Client: My target is a bacterial SnoaL-like domain-containing protein: MMTIPEPIRRFVEATNAGDTDAFLDTFADDAFLSDWGRDFHGRGQIARWNQSDNIGVKSNLRIVRIAAAEGTYRVRIAVKGKGFNGEGDMTFTLDGDRIASLVIA

The starting binder is a nanobody: QLQLVESGGGLVQAGGSLRLSCTASGSVILWGWFRQGPGKEREFVASIDVASGSTYYVDSVKGRFTISRDNAKNTLYLQMNSLKSEDTAVYYCAALTRRRSFIKDHWGKGTRVTVSS

This is the structural model for those sequences.
């Protein structure tokens, strides 16, 4: 049985709904997102990533599996978008009910 | 289909240098190196954004590794200096050919680097 932390569930739901405000709300104010060494600090910079790489390209996400170890959540995500399907890994850390960091590899 | 072919791996003593190459069969927009050490998860090493020329590095390699490219040969390089035993890994070239999702499109087969003491 897969137990999905609430902030991660909200991240996926907001992405699929195309709801940018709800998406940004899942992150802590000073959260960090890294995409292949491209680093985005704080919600403002994460919003730019969201437009260029996520909601702005109409990503549709489904959680395939999740593994937790020592405050870190490795999540296998299936992504469907503009003529494309694939799977990738996202590693989350949380700060309370918010995402503190997200590393995409 | 884009092809990525790595080369340049081998056995080298600590403190030594090695240069990895990755030749692409087509256009790329973001290009980089990842590595997977024994018993470890794959980790980011370095990348270059083709349009801007911006380079990015994981902290553990800053000052020792340099990523570069040769447009004429469509080839990515990783110059690795001052090698340490913890740099031992299979090094993978990977690329994004267009911005459709955060999922990276293409990965090479890897080239093995072993750093002996």
């Amino acid at each position: 049985m897969m137990t999905i932390p609430e902030p991660i569930r909200r991240f996926v739901e907001a992405t699929n709904a195309g709801d940018t405000d709800a998406f940004l709300d899942t992150f802590a104010d000073d959260a960090f997102l890294s995409d292949w060494g491209r680093d985005f600090h704080g919600r403002g910079q994460i919003a730019r990533w969201n437009q260029s790489d996520n909601i702005g390209v109409k990503s549709n996400l489904r959680i395939v599996r999740i593994a937790a170890a020592e405050g870190t959540y490795r999540v296998r995500i299936a992504v469907k978008g503009k003529g494309f399907n694939g799977e990738g890994d996202m590693t989350f850390t949380l700060d309370g009910d918010r995402i503190a960091s997200l590393v995409i590899a | 289909q884009l092809q990525l072919v790595e080369s340049g791996g081998g056995l080298v003593q600590a403190g030594g240098s090695l240069r990895l190459s990755c030749t692409a069969s087509g256009s790329v927009i973001l290009w980089g190196w990842f590595r997977q050490g024994p018993g470890k998860e794959r980790e980011f090493v370095a990348s270059i954004d083709v349009a801007s020329g911006s380079t990015y590095y994981v902290d553990s390699v800053k000052g020792r590794f340099t990523i570069s490219r040769d447009n004429a040969k469509n080839t990515l390089y990783l110059q690795m200096n001052s090698l340490k035993s913890e740099d031992t890994a299979v090094y993978y070239c990977a690329a994004l050919t267009r911005r459709r999702s955060f999922i990276k499109d293409h990965w090479g087969k890897g080239t093995r680097v072993t750093v002996s003491s």

How does it sit?

Consultant: Every structure and outcome here is predicted, with no binding measurements behind it. Numbering is sequential, not by an antibody scheme.

Binder L30, F34, F44, A94 and W107 surround target W36, whose backbone hydrogen-bonds to binder S47. In the binder's CDR3 loop, F102 and I103 meet a largely hydrophobic patch, while R99 and K104 form salt bridges with target D53 and D35, respectively.

Client: Binder W31 grazes target W36, and binder S101 rests on target F84. Does W31M+S101N strengthen binding?

Consultant: No, predicted binding stays about the same, so the starting design remains the running best. Both new residues keep the old contacts, suggesting some tolerance here.

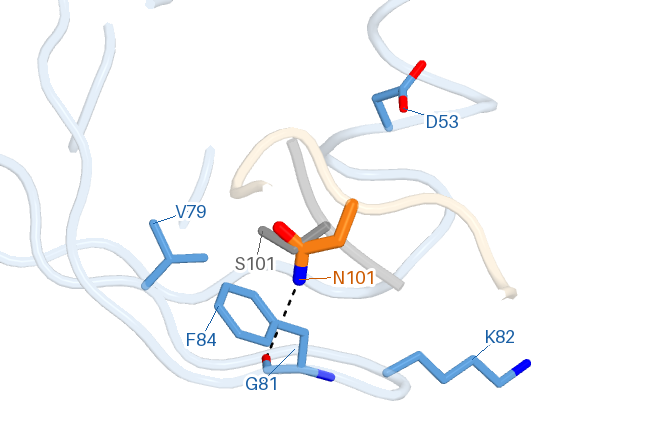
S101N near target K82 and F84, with the old side chain gray, the new one orange and target residues blue. Throughout, dashed lines are the polar contacts of just the one model drawn; only those that persist from model to model count as bonds in the text.

Client: Binder A94 lies against target W36, and binder R100 skims target V57, K82, G83 and F84. Would A94M+R100L be a gain or a loss?

Consultant: A predicted loss. The mutant has no reliable placement. Methionine may crowd target W36, but either edit could be responsible.

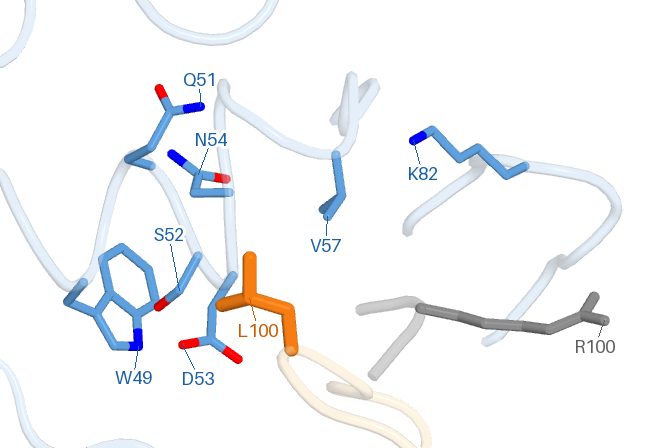
R100L laid onto the earlier pose, near target D53, V57 and K82.

Client: Binder G32 lightly touches target W36. Does G32P lose or gain affinity?

Consultant: It is predicted to lose affinity, and its binding mode is uncertain. Proline restricts the backbone and might distort the strand beside target W36.

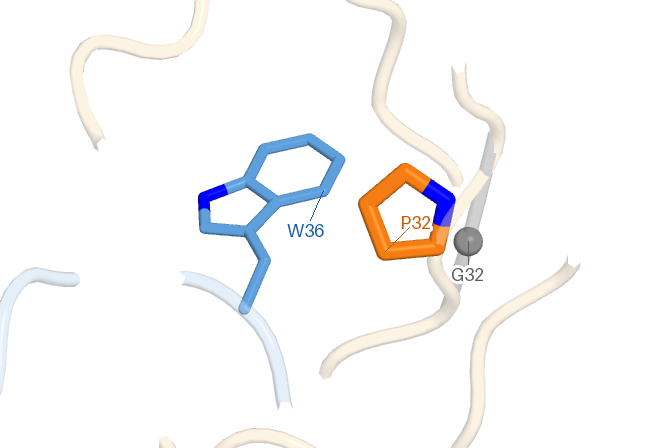
G32P laid onto the earlier pose, beside target W36.

Client: Binder Y56 covers target G37 and R38, and binder I103 meets target V79, F84 and E87. Evaluate Y56K+I103E.

Consultant: It probably underperforms the running best. No dependable pose emerges; putting charges at these packing positions may be costly, especially glutamate near target E87.

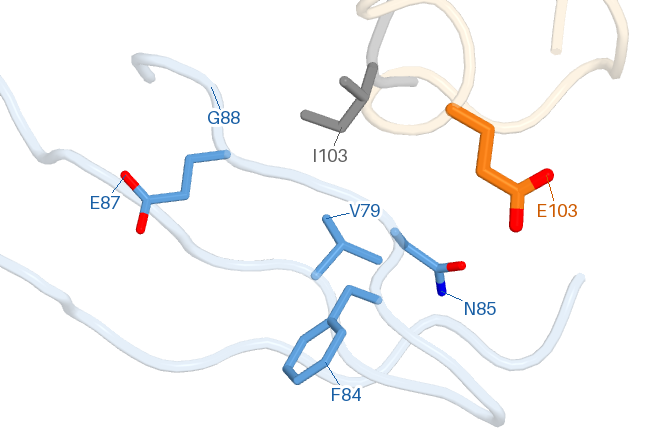
I103E with target V79, F84 and E87.

Client: Next to that isoleucine, binder K104 pairs with target D35 and touches target W36. Does I103V+K104D strengthen binding?

Consultant: No, computed binding is about level, so neither edit is kept. The pose shifts, and the salt bridge and binder S101's contact go, while valine retains target V79 and F84. New packing may compensate: binder D104 and R98 on target F84, and binder L96 on target W36.

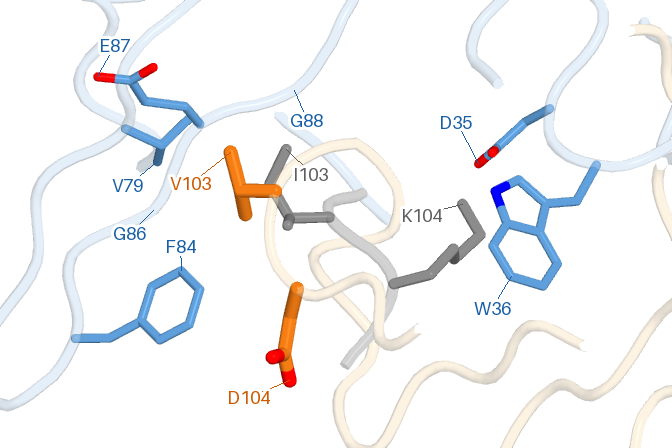
I103V+K104D with target D35, W36, V79 and F84.

Client: Binder F102 nestles among target W49, L61, V79, M90 and I104, with binder I103 still on target V79, F84 and E87. Would F102T+I103L be a gain or a loss?

Consultant: Neither one, as modelled, so the start stands. Threonine makes no lasting contact, and the bridge to target D35 disappears. Leucine reaches target I77, V79, G88 and M90, perhaps replacing some of the ring's packing.

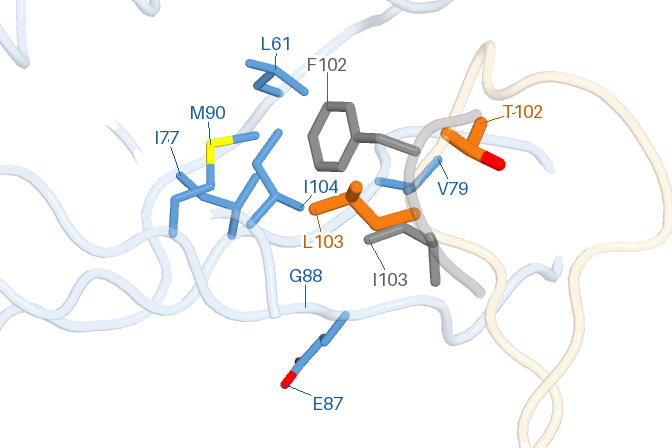
F102T+I103L with target I77, V79, G88 and M90.

Client: Binder L96 and D105 have no stable contacts, while F102 and I103 occupy that hydrophobic patch. Does L96R+F102H+I103W+D105A lose or gain affinity?

Consultant: It gains predicted affinity and becomes the running best. In a shifted pose, binder W103 covers target W49, L61, V79, M90 and I104 and hydrogen-bonds to target S59, while histidine makes only glancing contacts. Binder R96 takes over the bridge to target D35 from binder K104, and both the arginine and the new alanine touch target W36. These exchanged roles may explain the gain, though no edit is isolated.

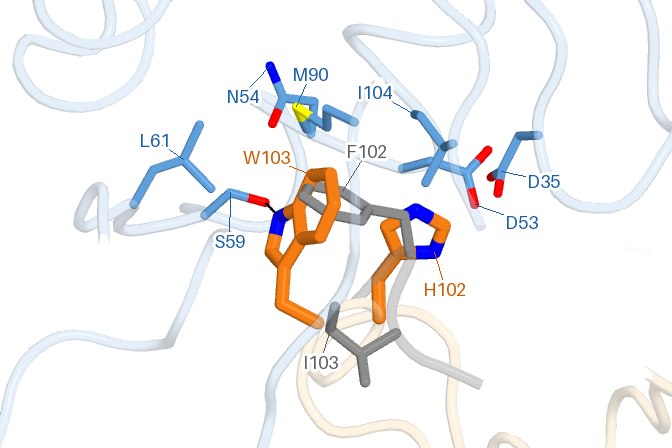
F102H+I103W with target D35, S59, L61 and M90.

Client: Binder L30 touches target W36, as does binder R96 alongside its salt bridge. Evaluate L30Q+R96S.

Consultant: It probably underperforms the running best. Glutamine still meets target W36, but serine holds nothing steadily. Losing arginine's contacts is the likelier cause, although glutamine may contribute.

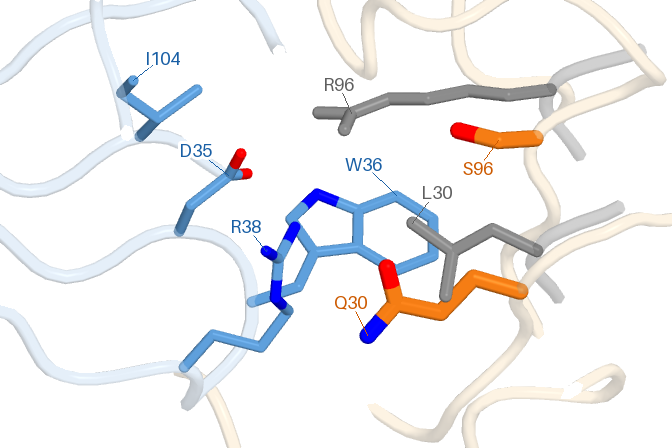
L30Q+R96S with target D35, W36 and R38.

Client: Binder R99 pairs with target D53 but lies near the like-charged target R38. Binder K104 now touches target G86. Does R99Y+K104E strengthen binding?

Consultant: Yes, predicted binding strengthens, and both edits carry forward. Tyrosine has no settled partner and glutamate only brushes target N85, but the pose moves, bringing binder W107 onto target A105. Less charge repulsion may help; the contacts alone explain little.

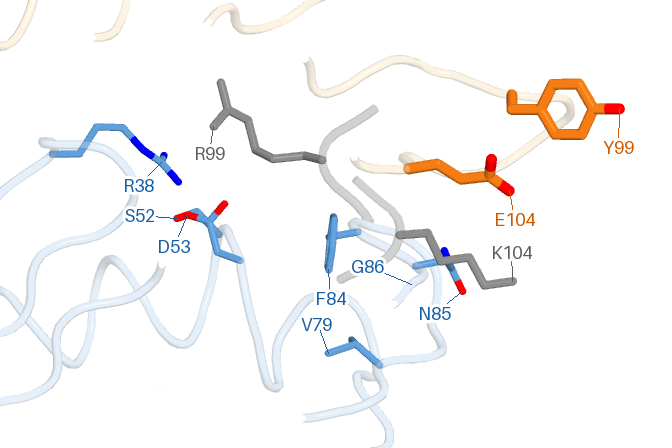
R99Y+K104E with target R38, D53, N85 and G86.

Client: After that move, binder W103 only grazes target D53. Would W103L be a gain or a loss?

Consultant: A predicted gain, and the new running best. With another shift, leucine lies against target G83 and forms backbone-to-backbone hydrogen bonds with target G83 and N85. The smaller side chain plausibly lets the main chains approach.

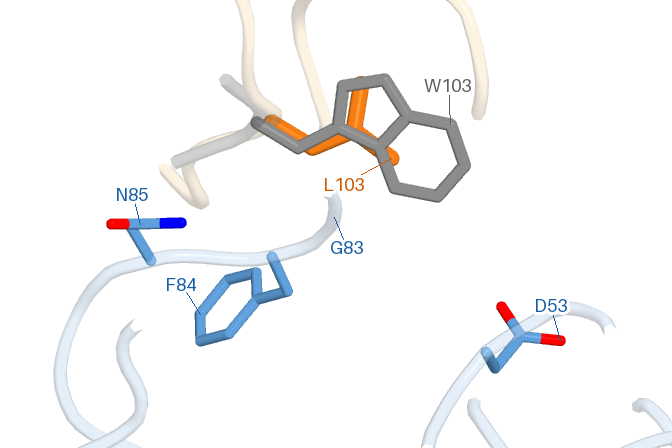
W103L with target D53, G83, F84 and N85.

Client: Binder G32 still skims target W36, and binder Y56 covers target G37 and R38. Does G32K+Y56W lose or gain affinity?

Consultant: It is expected to lose a great deal. The mutant cannot be placed with confidence; either larger residue might crowd the target's W36 loop.

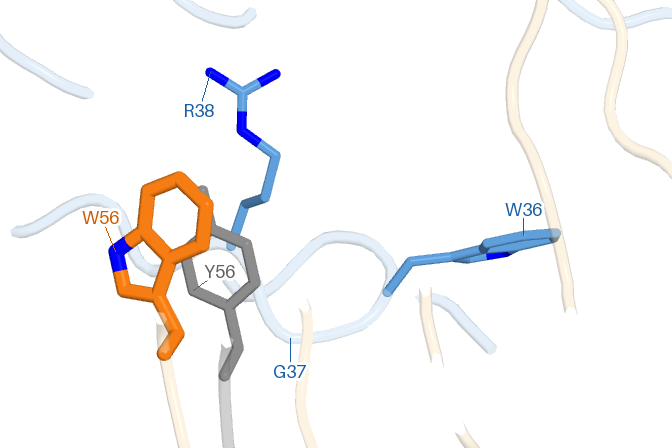
Y56W with target W36, G37 and R38.

Client: Binder G32 and A95 graze target W36, binder S47 bonds to its backbone, and binder L103 pairs with target G83 and N85. Evaluate G32P+S47T+A95G+L103R.

Consultant: It probably falls far below the running best, with no trustworthy pose. G32P was unfavorable alone, making it a suspect, but the other edits may add to the loss.

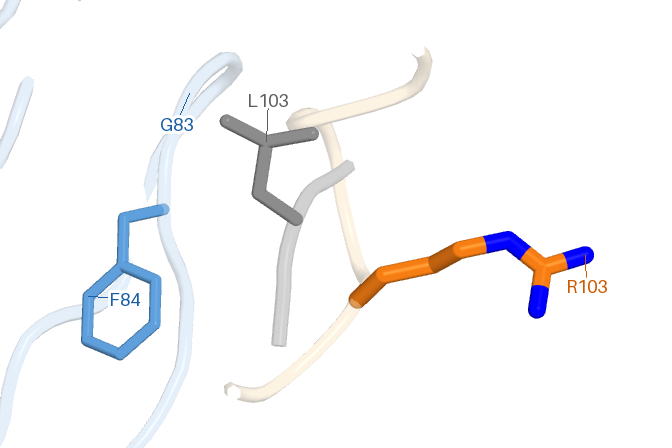
L103R with target G83 and F84.

Client: Binder H102 now rests on target N85. Does H102S strengthen binding?

Consultant: No, predicted binding gets weaker. Serine hydrogen-bonds to target D53's backbone in a shifted pose, while binder L103 loses its backbone pairing and binder A105 leaves target F84. The new bond apparently cannot repay those losses.

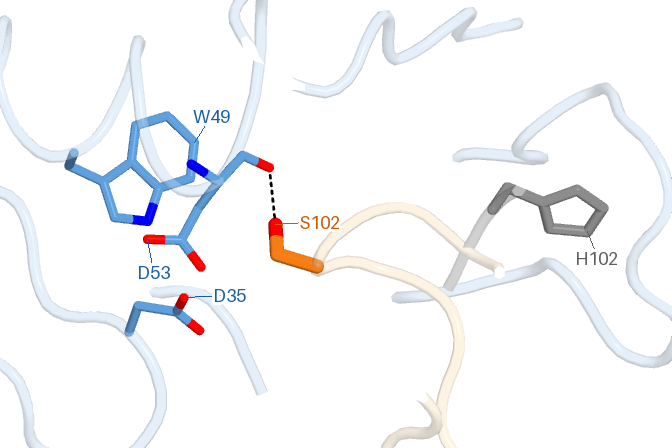
H102S near target D35, W49 and D53, with the old binder laid onto the new pose.

Client: Binder S47 hydrogen-bonds to target W36's backbone. Would S47T alone be a gain or a loss?

Consultant: A large predicted loss. Threonine keeps the bond and adds packing on target W36, yet a salt bridge between binder E41 and target R74 disappears. The extra methyl may disturb the fit, though the local contacts don't explain so large a drop.

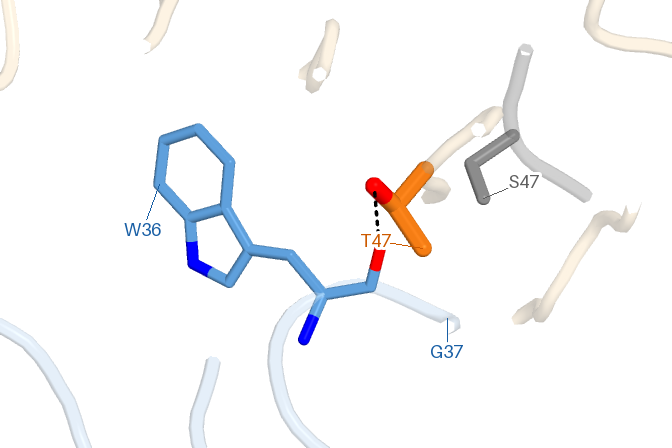
S47T with target W36 and G37.

Client: Binder Y56 lies over target G37 and R38, and binder A94 against target W36. Does Y56D+A94V lose or gain affinity?

Consultant: It loses heavily in the prediction, and no clear pose remains. Aspartate removes an aromatic surface and valine adds bulk beside target W36; either could be the cause.

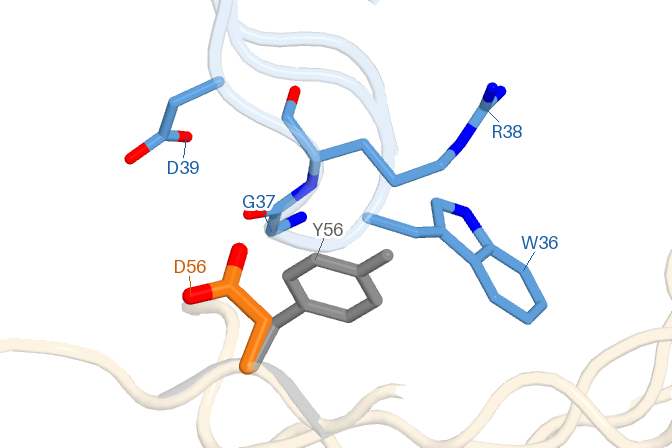
Y56D laid onto the earlier pose, near target G37, R38 and D39.

Client: Binder S101 brushes target K82, and binder L103 pairs with target G83 and N85. Evaluate S101N+L103K.

Consultant: It probably outperforms the running best, and is kept. Asparagine still only brushes target K82. Lysine preserves the backbone bonds and lies against target F84, whose ring may suit its long aliphatic stem, though the two edits aren't separated.

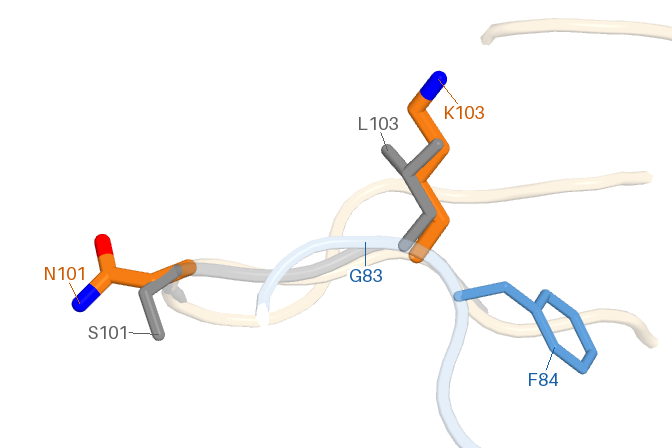
S101N+L103K with target G83 and F84.

Client: Which design is best overall?

Consultant: That last mutant, carrying L96R+R99Y+S101N+F102H+I103K+K104E+D105A: QLQLVESGGGLVQAGGSLRLSCTASGSVILWGWFRQGPGKEREFVASIDVASGSTYYVDSVKGRFTISRDNAKNTLYLQMNSLKSEDTAVYYCAARTRYRNHKEAHWGKGTRVTVSS

It is predicted to bind far better than the start, with moderate confidence in the interface.

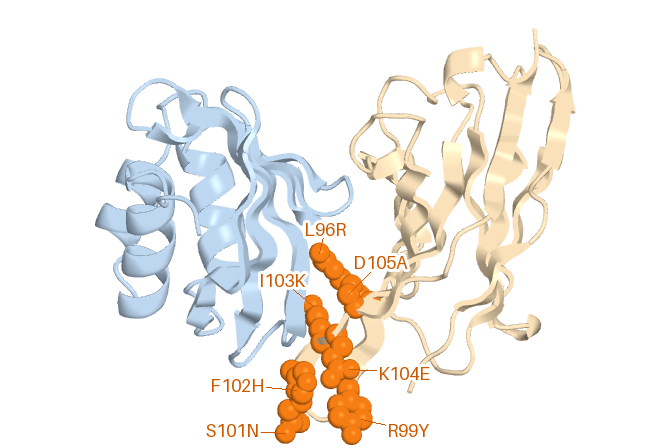
The final complex, with the target pale blue, the binder pale orange and side chains that differ from the start as orange spheres.

Client: What does this target want from a binder?

Consultant: The predictions favor a hydrophobic cradle for target W36, built from binder L30, F34, F44 and a small A94, with binder S47 bonding to its backbone and the aromatic binder Y56 over target G37 and R38. Complementary charges accompany it: binder R96 with target D35, and binder E41 with target R74.

They also favor CDR3 lying along the target's G83 to N85 loop. Binder position 103 pairs through its backbone, as leucine or lysine, while binder H102 meets target N85 and binder A105 meets target F84. Binder F34 and W107 cover target A105.

In the binder, they argue against G32P, S47T and H102S. Less certainly, because those edits came in combinations, they disfavor enlarging A94, replacing Y56, removing R96 or putting lysine at position 32.